The target is a type II toxin-antitoxin system toxin of the RelE/ParE family, from Levilactobacillus parabrevis.

Target sequence: MEFQYYDWEEFKRFLNSLPNKDATELTELIFKIQKVGFSFSAKQQWIKKLSQNLYEIRSRRANNIQRVVYFHVENHIFVISHGFTKKTNKIPLHEINKAKRRKVIYLTRKDLHND

The site combines helices with the edge of a sheet. Target W8, E9, K12, L15 and N16 lie on one helical stretch, and N20, A23, T24, T27, E28, F31, K32, Q34 and K35 on the next. Strands supply E2, F3, Q4, Y5 and I77, while L18 and H76 sit in loops.

The binder is a helical minibinder of 70 residues.

Starting sequence: DEMKKVLDKFQDLVIETVKAIADGKYKKMTRDEFLDLALEYQTKIYAAKRKGDLEEMRKIYDEFEKKVKQ

All structures and binding outcomes here are predictions, with no affinity measurement behind them. Mutations always refer to the binder, and each mutant is compared with the parent sequence, meaning the best design up to that point. The starting design has no reliable placement on the target, so its residues cannot be assigned partners.

We begin with K19R in helix 1 and Q42D in helix 2, which keep one positive charge and add a negative one. Computed binding is essentially unchanged. The mutant also lacks a dependable pose, so neither side chain can be tied to a target residue.

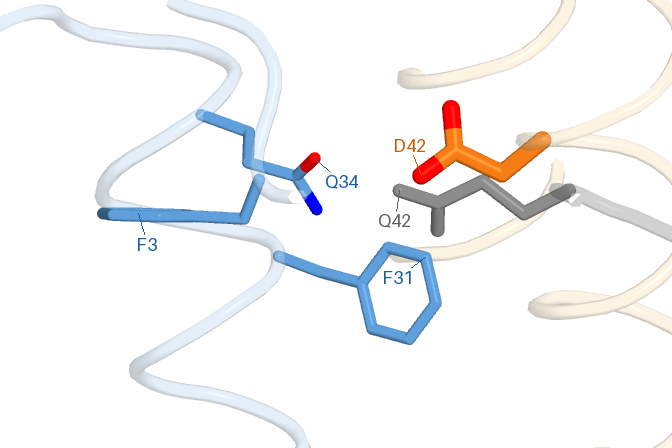
Q42D is shown with target F3, F31 and Q34; in the close-ups the old side chain is gray, the new one orange and the target's residues blue. Throughout, dashed lines are the polar contacts of just the one model drawn; only those that persist from model to model count as bonds in the text.

V18Y puts a large aromatic ring on helix 1, and R31H shortens a basic side chain on helix 2. The pair is computed to be neutral. Where the binder sits remains uncertain, leaving no contacts to interpret.

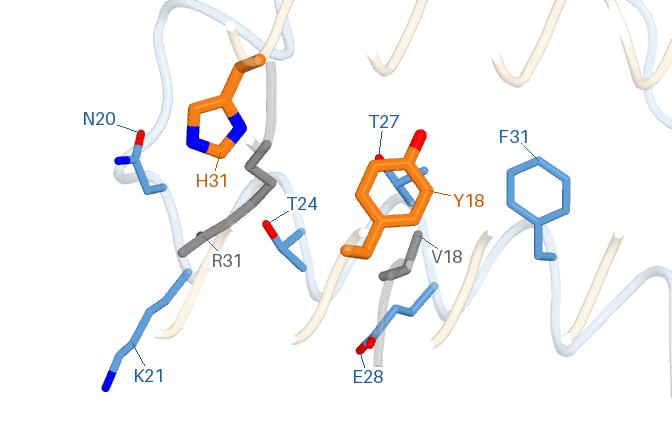
V18Y and R31H are shown with target N20, K21, T24, T27, E28 and F31.

The next mutant combines V14I, one extra carbon on helix 1, with L39E, an acid in place of a hydrophobic residue on helix 2. Computed binding stays level, and the model still cannot place the binder with confidence.

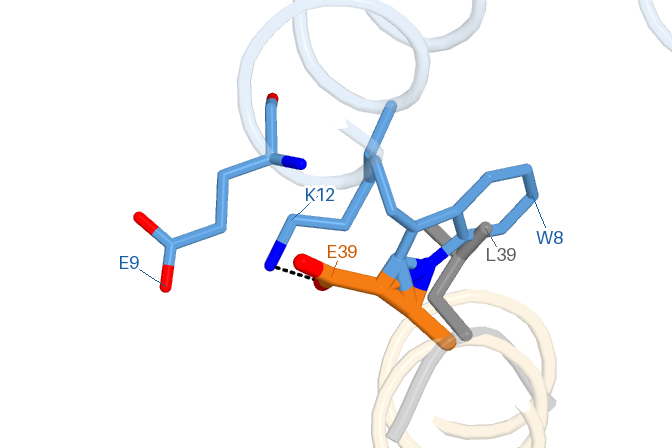
L39E is shown with target W8, E9 and K12, with the old binder laid onto the new pose.

R31T and Y46F both fall in helix 2, the first removing a long charged side chain and the second a hydroxyl. There is little difference in computed binding. This mutant does yield a readable pose, in which F46 lies against target E2 and Q4 while T31 has no consistent partner. Reaching the target's strand is evidently not enough for a predicted gain.

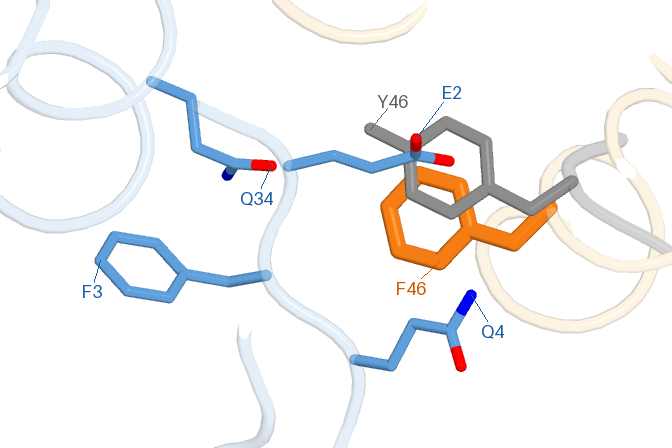
Y46F is shown with target E2, F3, Q4 and Q34.

L35F and L39I reshape two leucines one turn apart on helix 2, keeping both positions hydrophobic. The change is computed to be neither favorable nor unfavorable. Neither the ring nor the branched side chain comes with a settled pose.

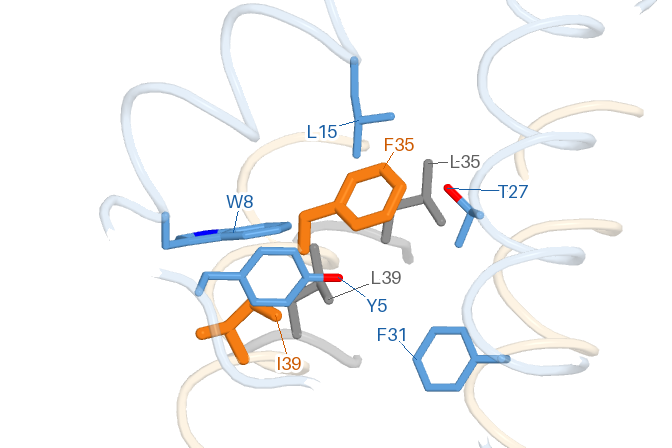
L35F and L39I are shown with target Y5, W8, L15, T27 and F31.

Y46F now appears alongside D36Y, which trades an acid on helix 2 for an aromatic ring. Computed binding holds where it was. The placement is unreliable this time, so the strand contact seen earlier for F46 does not follow from that mutation in every setting.

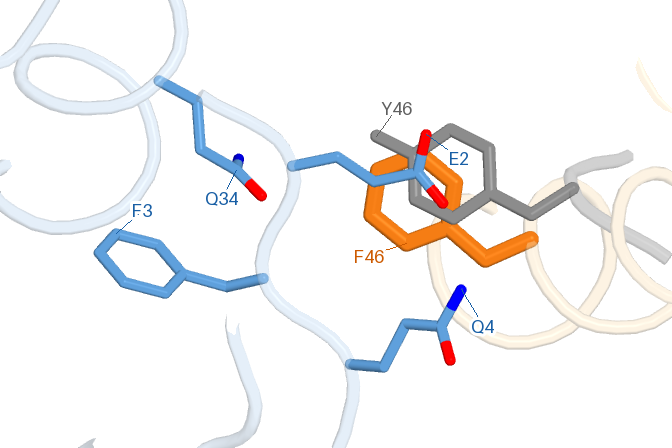
Y46F is shown with target E2, F3, Q4 and Q34.

R31Y and L35Y install tyrosines on successive turns of helix 2. Together they leave computed binding much the same. Tyrosine can both pack and hydrogen bond, but no trustworthy pose shows either ring doing so here.

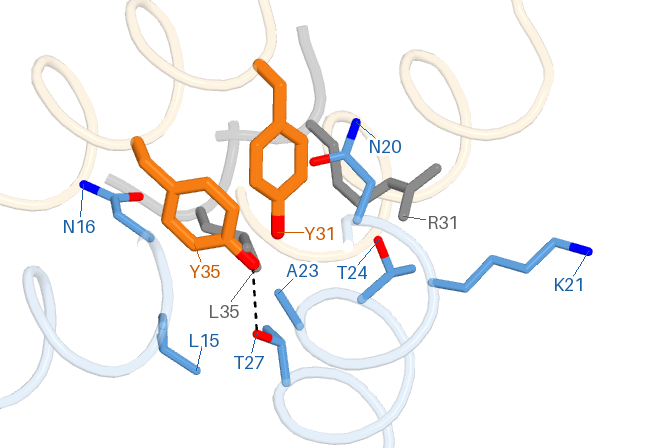
R31Y and L35Y are shown with target L15, N16, N20, K21, A23, T24 and T27.

Y26N removes a ring from the loop between helices 1 and 2, while Q42N shortens an amide on helix 2 by one carbon. The mutant is on a par with the parent sequence in computed binding. N26 makes no lasting contact, and N42 only grazes target F3, F31 and Q34, perhaps because it is too short to engage them fully.

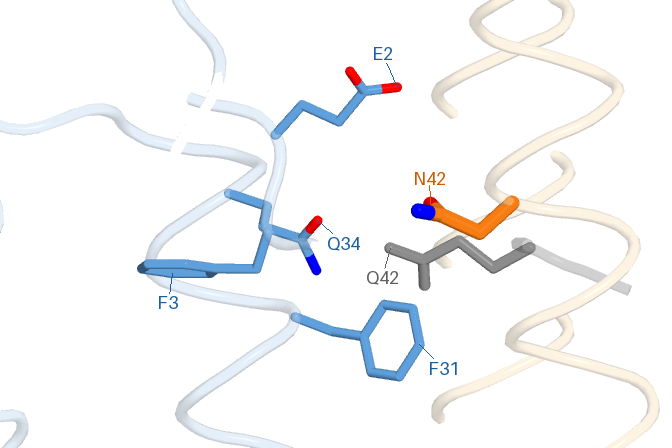
Q42N is shown with target E2, F3, F31 and Q34.

V14A trims a side chain on helix 1 and is paired with Y46F on helix 2. Computed binding goes neither up nor down, and the pose is unresolved. With three different companions, phenylalanine at position 46 has brought no predicted benefit.

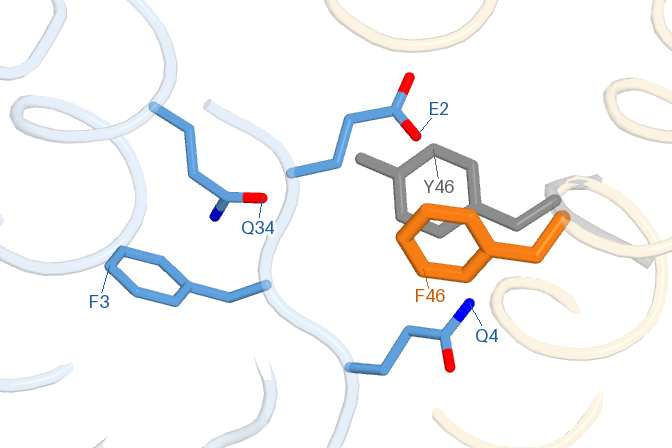
Y46F is shown with target E2, F3, Q4 and Q34.

On helix 2, R31L replaces a charge with a hydrophobic group and Q42Y replaces an amide with a phenol. The computed effect on binding is negligible. L31 brushes target N20, A23 and T24. Y42 does more, packing against target F3 and hydrogen bonding to both its backbone and Q34. These plausible contacts do not explain why the prediction stays flat.

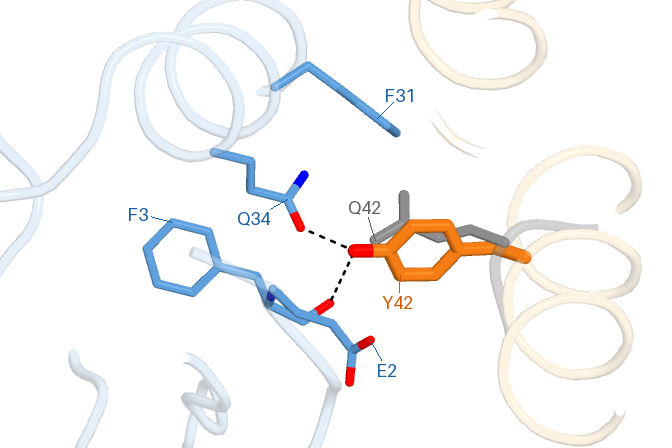
Q42Y is shown with target E2, F3, F31 and Q34.

D36S swaps an acid for a small hydroxyl, and L39M makes a nearby helix 2 side chain longer and more flexible. This combination is also computed to be neutral. S36 hydrogen bonds to target K12, and M39 rests on target Y5 and W8. Position 39 can therefore face an aromatic patch, although touching it does not by itself raise predicted binding.

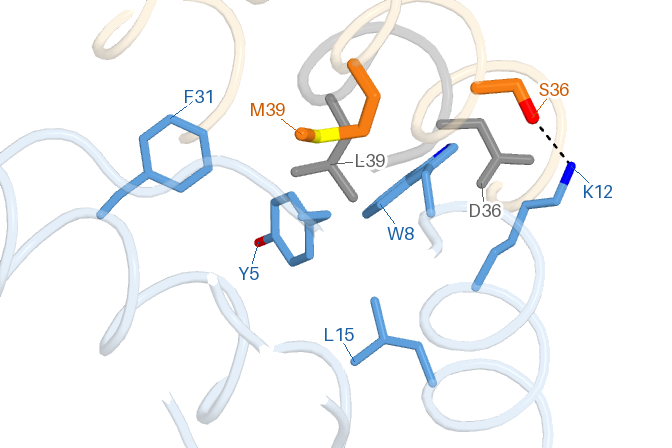
L39M and D36S are shown with target Y5, W8, K12, L15 and F31.

R31H returns with D36E, which extends the helix 2 acid by one carbon. No real shift appears in computed binding. H31 makes only glancing contact with target N20, A23 and T24, while E36 packs against target K12 and forms a salt bridge with it. Such exposed charge pairs compete with water, which may limit their value.

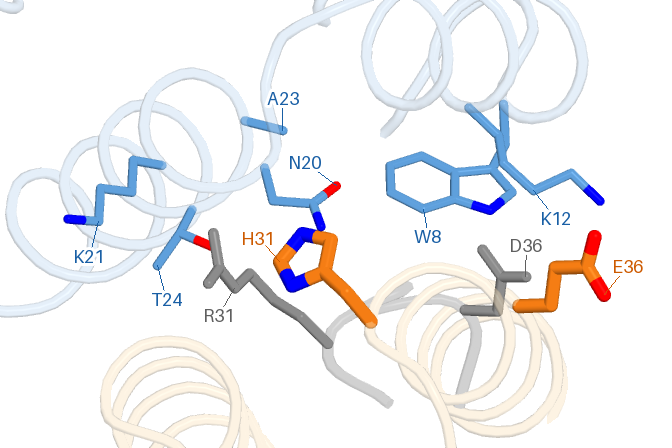
R31H and D36E are shown with target W8, K12, N20, K21, A23 and T24.

R31Q and D36Y remove one charge of each sign from helix 2. Computed binding remains about that of the parent sequence, and no dependable pose emerges to interpret.

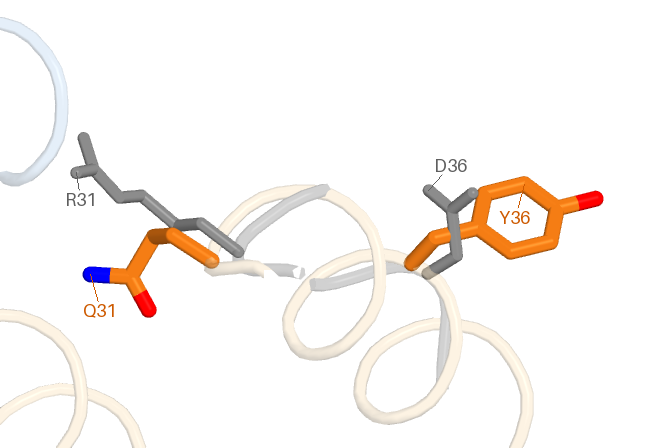
R31Q and D36Y are shown with the old binder laid onto the new pose and no target residue close enough to draw.

L39H and Y46N put more polar side chains at two helix 2 positions, whose original residues have no assignable partners. Computed binding goes up sharply, and this mutant becomes the parent sequence. H39 packs against target Y5 and W8, and N46 against target E2.

Histidine offers a flat, polar ring that may suit two aromatic neighbors at a partly exposed site. Asparagine may fit beside the target's strand more easily than a bulky tyrosine or phenylalanine. However, M39 reached the same aromatic pair and F46 also reached E2, both without a gain, so the contacts alone do not account for the jump. Neither mutation is tested separately, and the credit belongs to the pair.

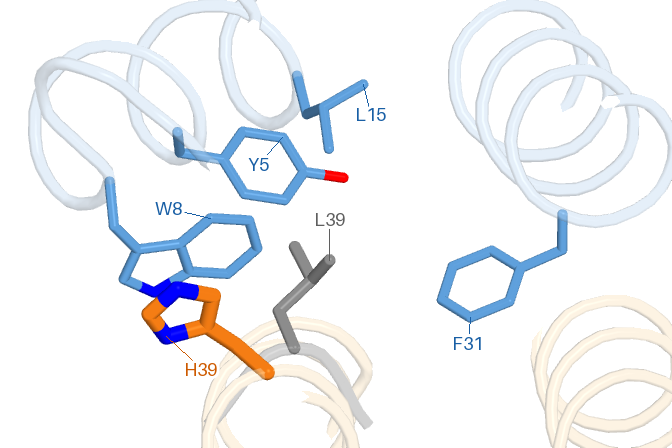
L39H is shown with target Y5, W8, L15 and F31.

The next mutations are L35M and K49H, both in helix 2. In the parent sequence, L35 packs against target W8, K12 and L15, whereas K49 only skims target H76. The mutant is computed to be unfavorable and is not kept. M35 holds on to W8 and reaches target T27 but loses K12 and L15; H49 is as marginal at H76 as the lysine was. A likely reading is that branched leucine fills the space by W8 and L15 better than flexible methionine, though a cost from K49H cannot be excluded.

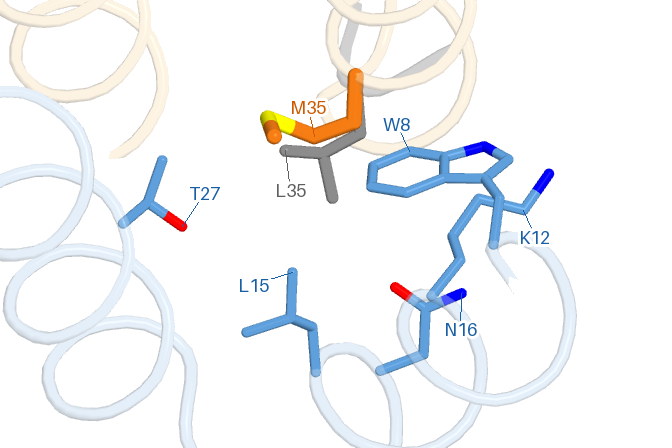
L35M is shown with target W8, K12, L15, N16 and T27.

Q11F and D32S alter one position in each of helices 1 and 2. Q11 packs against target F31, Q34 and K35 and hydrogen bonds to the K35 backbone. D32 packs and forms a salt bridge with target K12, and hydrogen bonds to target N16. Computed binding goes up, and both mutations enter the parent sequence.

F11 covers the same three residues as the glutamine, without its hydrogen bond. S32 keeps the bond to N16 and gives up K12. Elsewhere, binder L35 loses its contact with target K12, and binder Q42 loses its hydrogen bond to the backbone of target F3. Predicted binding thus improves even as polar contacts disappear. The phenyl ring may bury more nonpolar surface against F31 and the carbon chain of K35, and serine may serve N16 without the cost of taking a charge out of water. Their separate shares are unknown.

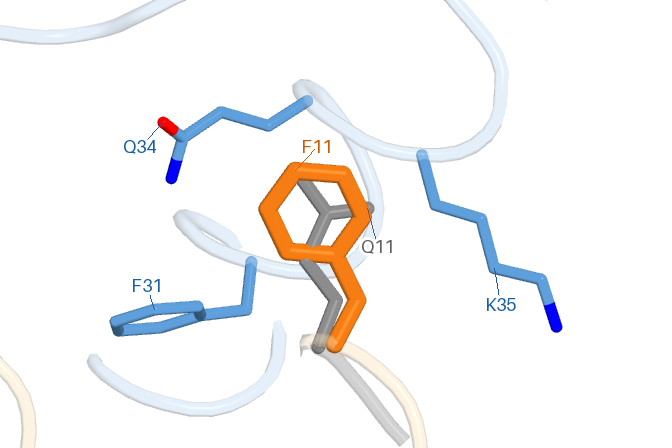
Q11F is shown with target F31, Q34 and K35.

A22D changes a helix 1 residue that rests on target T24, and K51A shortens a helix 2 residue with no regular target partner. The pair is computed to be neutral, so the parent sequence stands. D22 packs against target N20, K21 and T24 and forms a salt bridge with K21, while A51 stays out of contact. The new charge pair may only repay the water it displaces at the rim of the site.

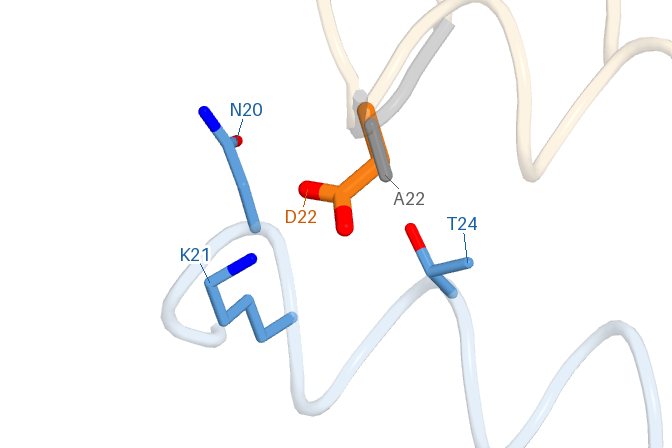
A22D is shown with target N20, K21 and T24.

Now consider K19R on helix 1 with K49Y on helix 2. K19 packs against target E28 and forms a salt bridge with it, and K49 lightly touches target H76. Computed binding hardly moves, and neither mutation is carried forward. R19 preserves both interactions with E28 but brings its positive charge near target K32. Y49 remains peripheral, and binder K4 gains a hydrogen bond to the backbone of target K35. Small gains and the repulsion may cancel, or all may be too minor to matter.

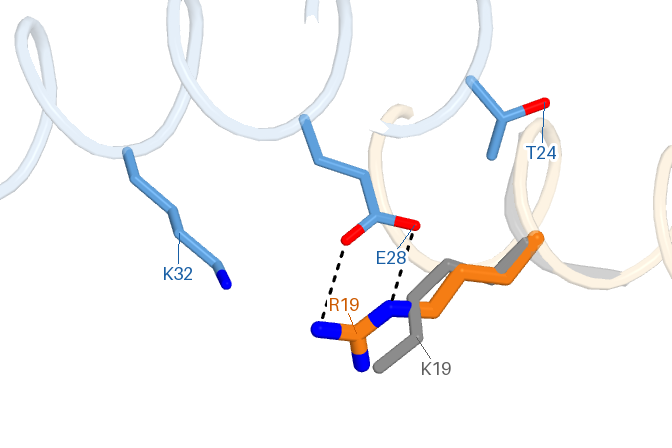
K19R is shown with target T24, E28 and K32.

D8Q and V14W both lie in helix 1, where D8 packs against target K35 and V14 against target F31. Computed binding comes out about even, leaving the parent sequence in place. Q8 scarcely reaches K35, while W14 spans target T27 and F31. Binder I15, K19 and A22 pick up packing on target T27, T24 and N20, respectively. In exchange, binder F11 loses target Q34 and K35, and binder D12 loses its salt bridge with K35. The helix appears to shift, possibly to accommodate the tryptophan, trading contacts at one end for contacts at the other.

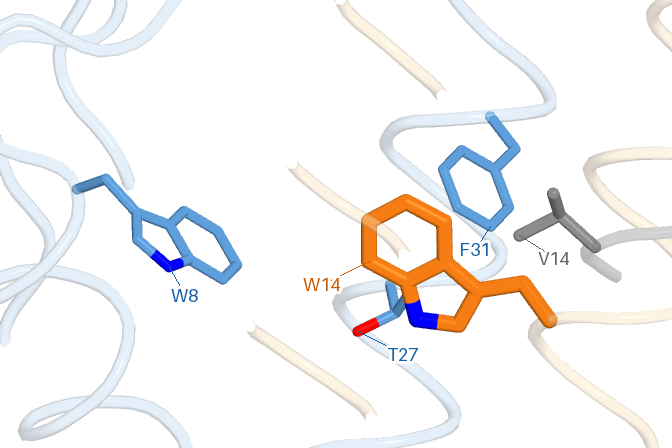
V14W is shown with target W8, T27 and F31.

The best design overall carries Q11F, D32S, L39H and Y46N. Its computed binding is far above that of the start, and its interface is predicted with confidence.

Final sequence: DEMKKVLDKFFDLVIETVKAIADGKYKKMTRSEFLDLAHEYQTKINAAKRKGDLEEMRKIYDEFEKKVKQ

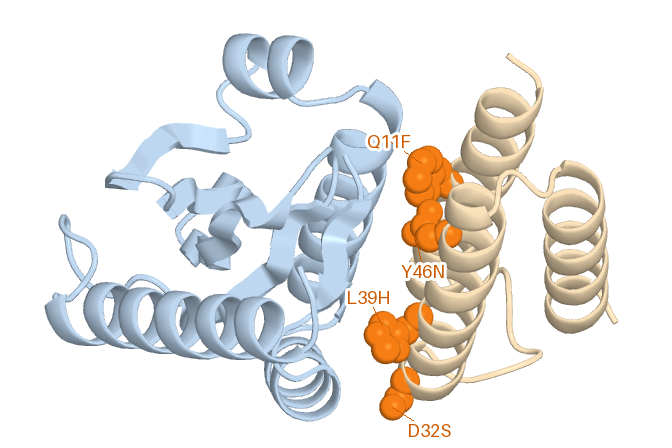
The whole final complex is shown with the target in pale blue, the binder in pale orange and the side chains that differ from the start as orange spheres.

The predictions favor a binder that covers this target's exposed aromatic residues with two helices. On helix 1, F11, V14 and I15 supply hydrophobic packing around target F31, and V18 and A22 continue it toward target T24. Charges flank that surface: an acid at binder position 12 meets target K35, and a base at 19, either lysine or arginine, meets target E28.

On helix 2, the favored arrangement is leucine at 35 against target W8 and L15, histidine at 39 against target Y5 and W8, and a compact asparagine at 46 beside target E2, the last two supported as a pair. A small hydroxyl at 32, adopted together with F11, bonds to target N16. Retained polar residues complete the modelled interface, with binder R31 bonding to target N20 and the L15 backbone, D36 to W8 and K12, Q42 to Q34, and R50 to E2.

The combination to avoid is methionine at 35 with histidine at 49, where lost packing at 35 is the likelier cause of the predicted drop. Mutants that add a rim salt bridge at 22, or more bulk at 14 or 49, bring no computed gain. The predictions favor a good fit over the aromatic patches above simply adding contacts.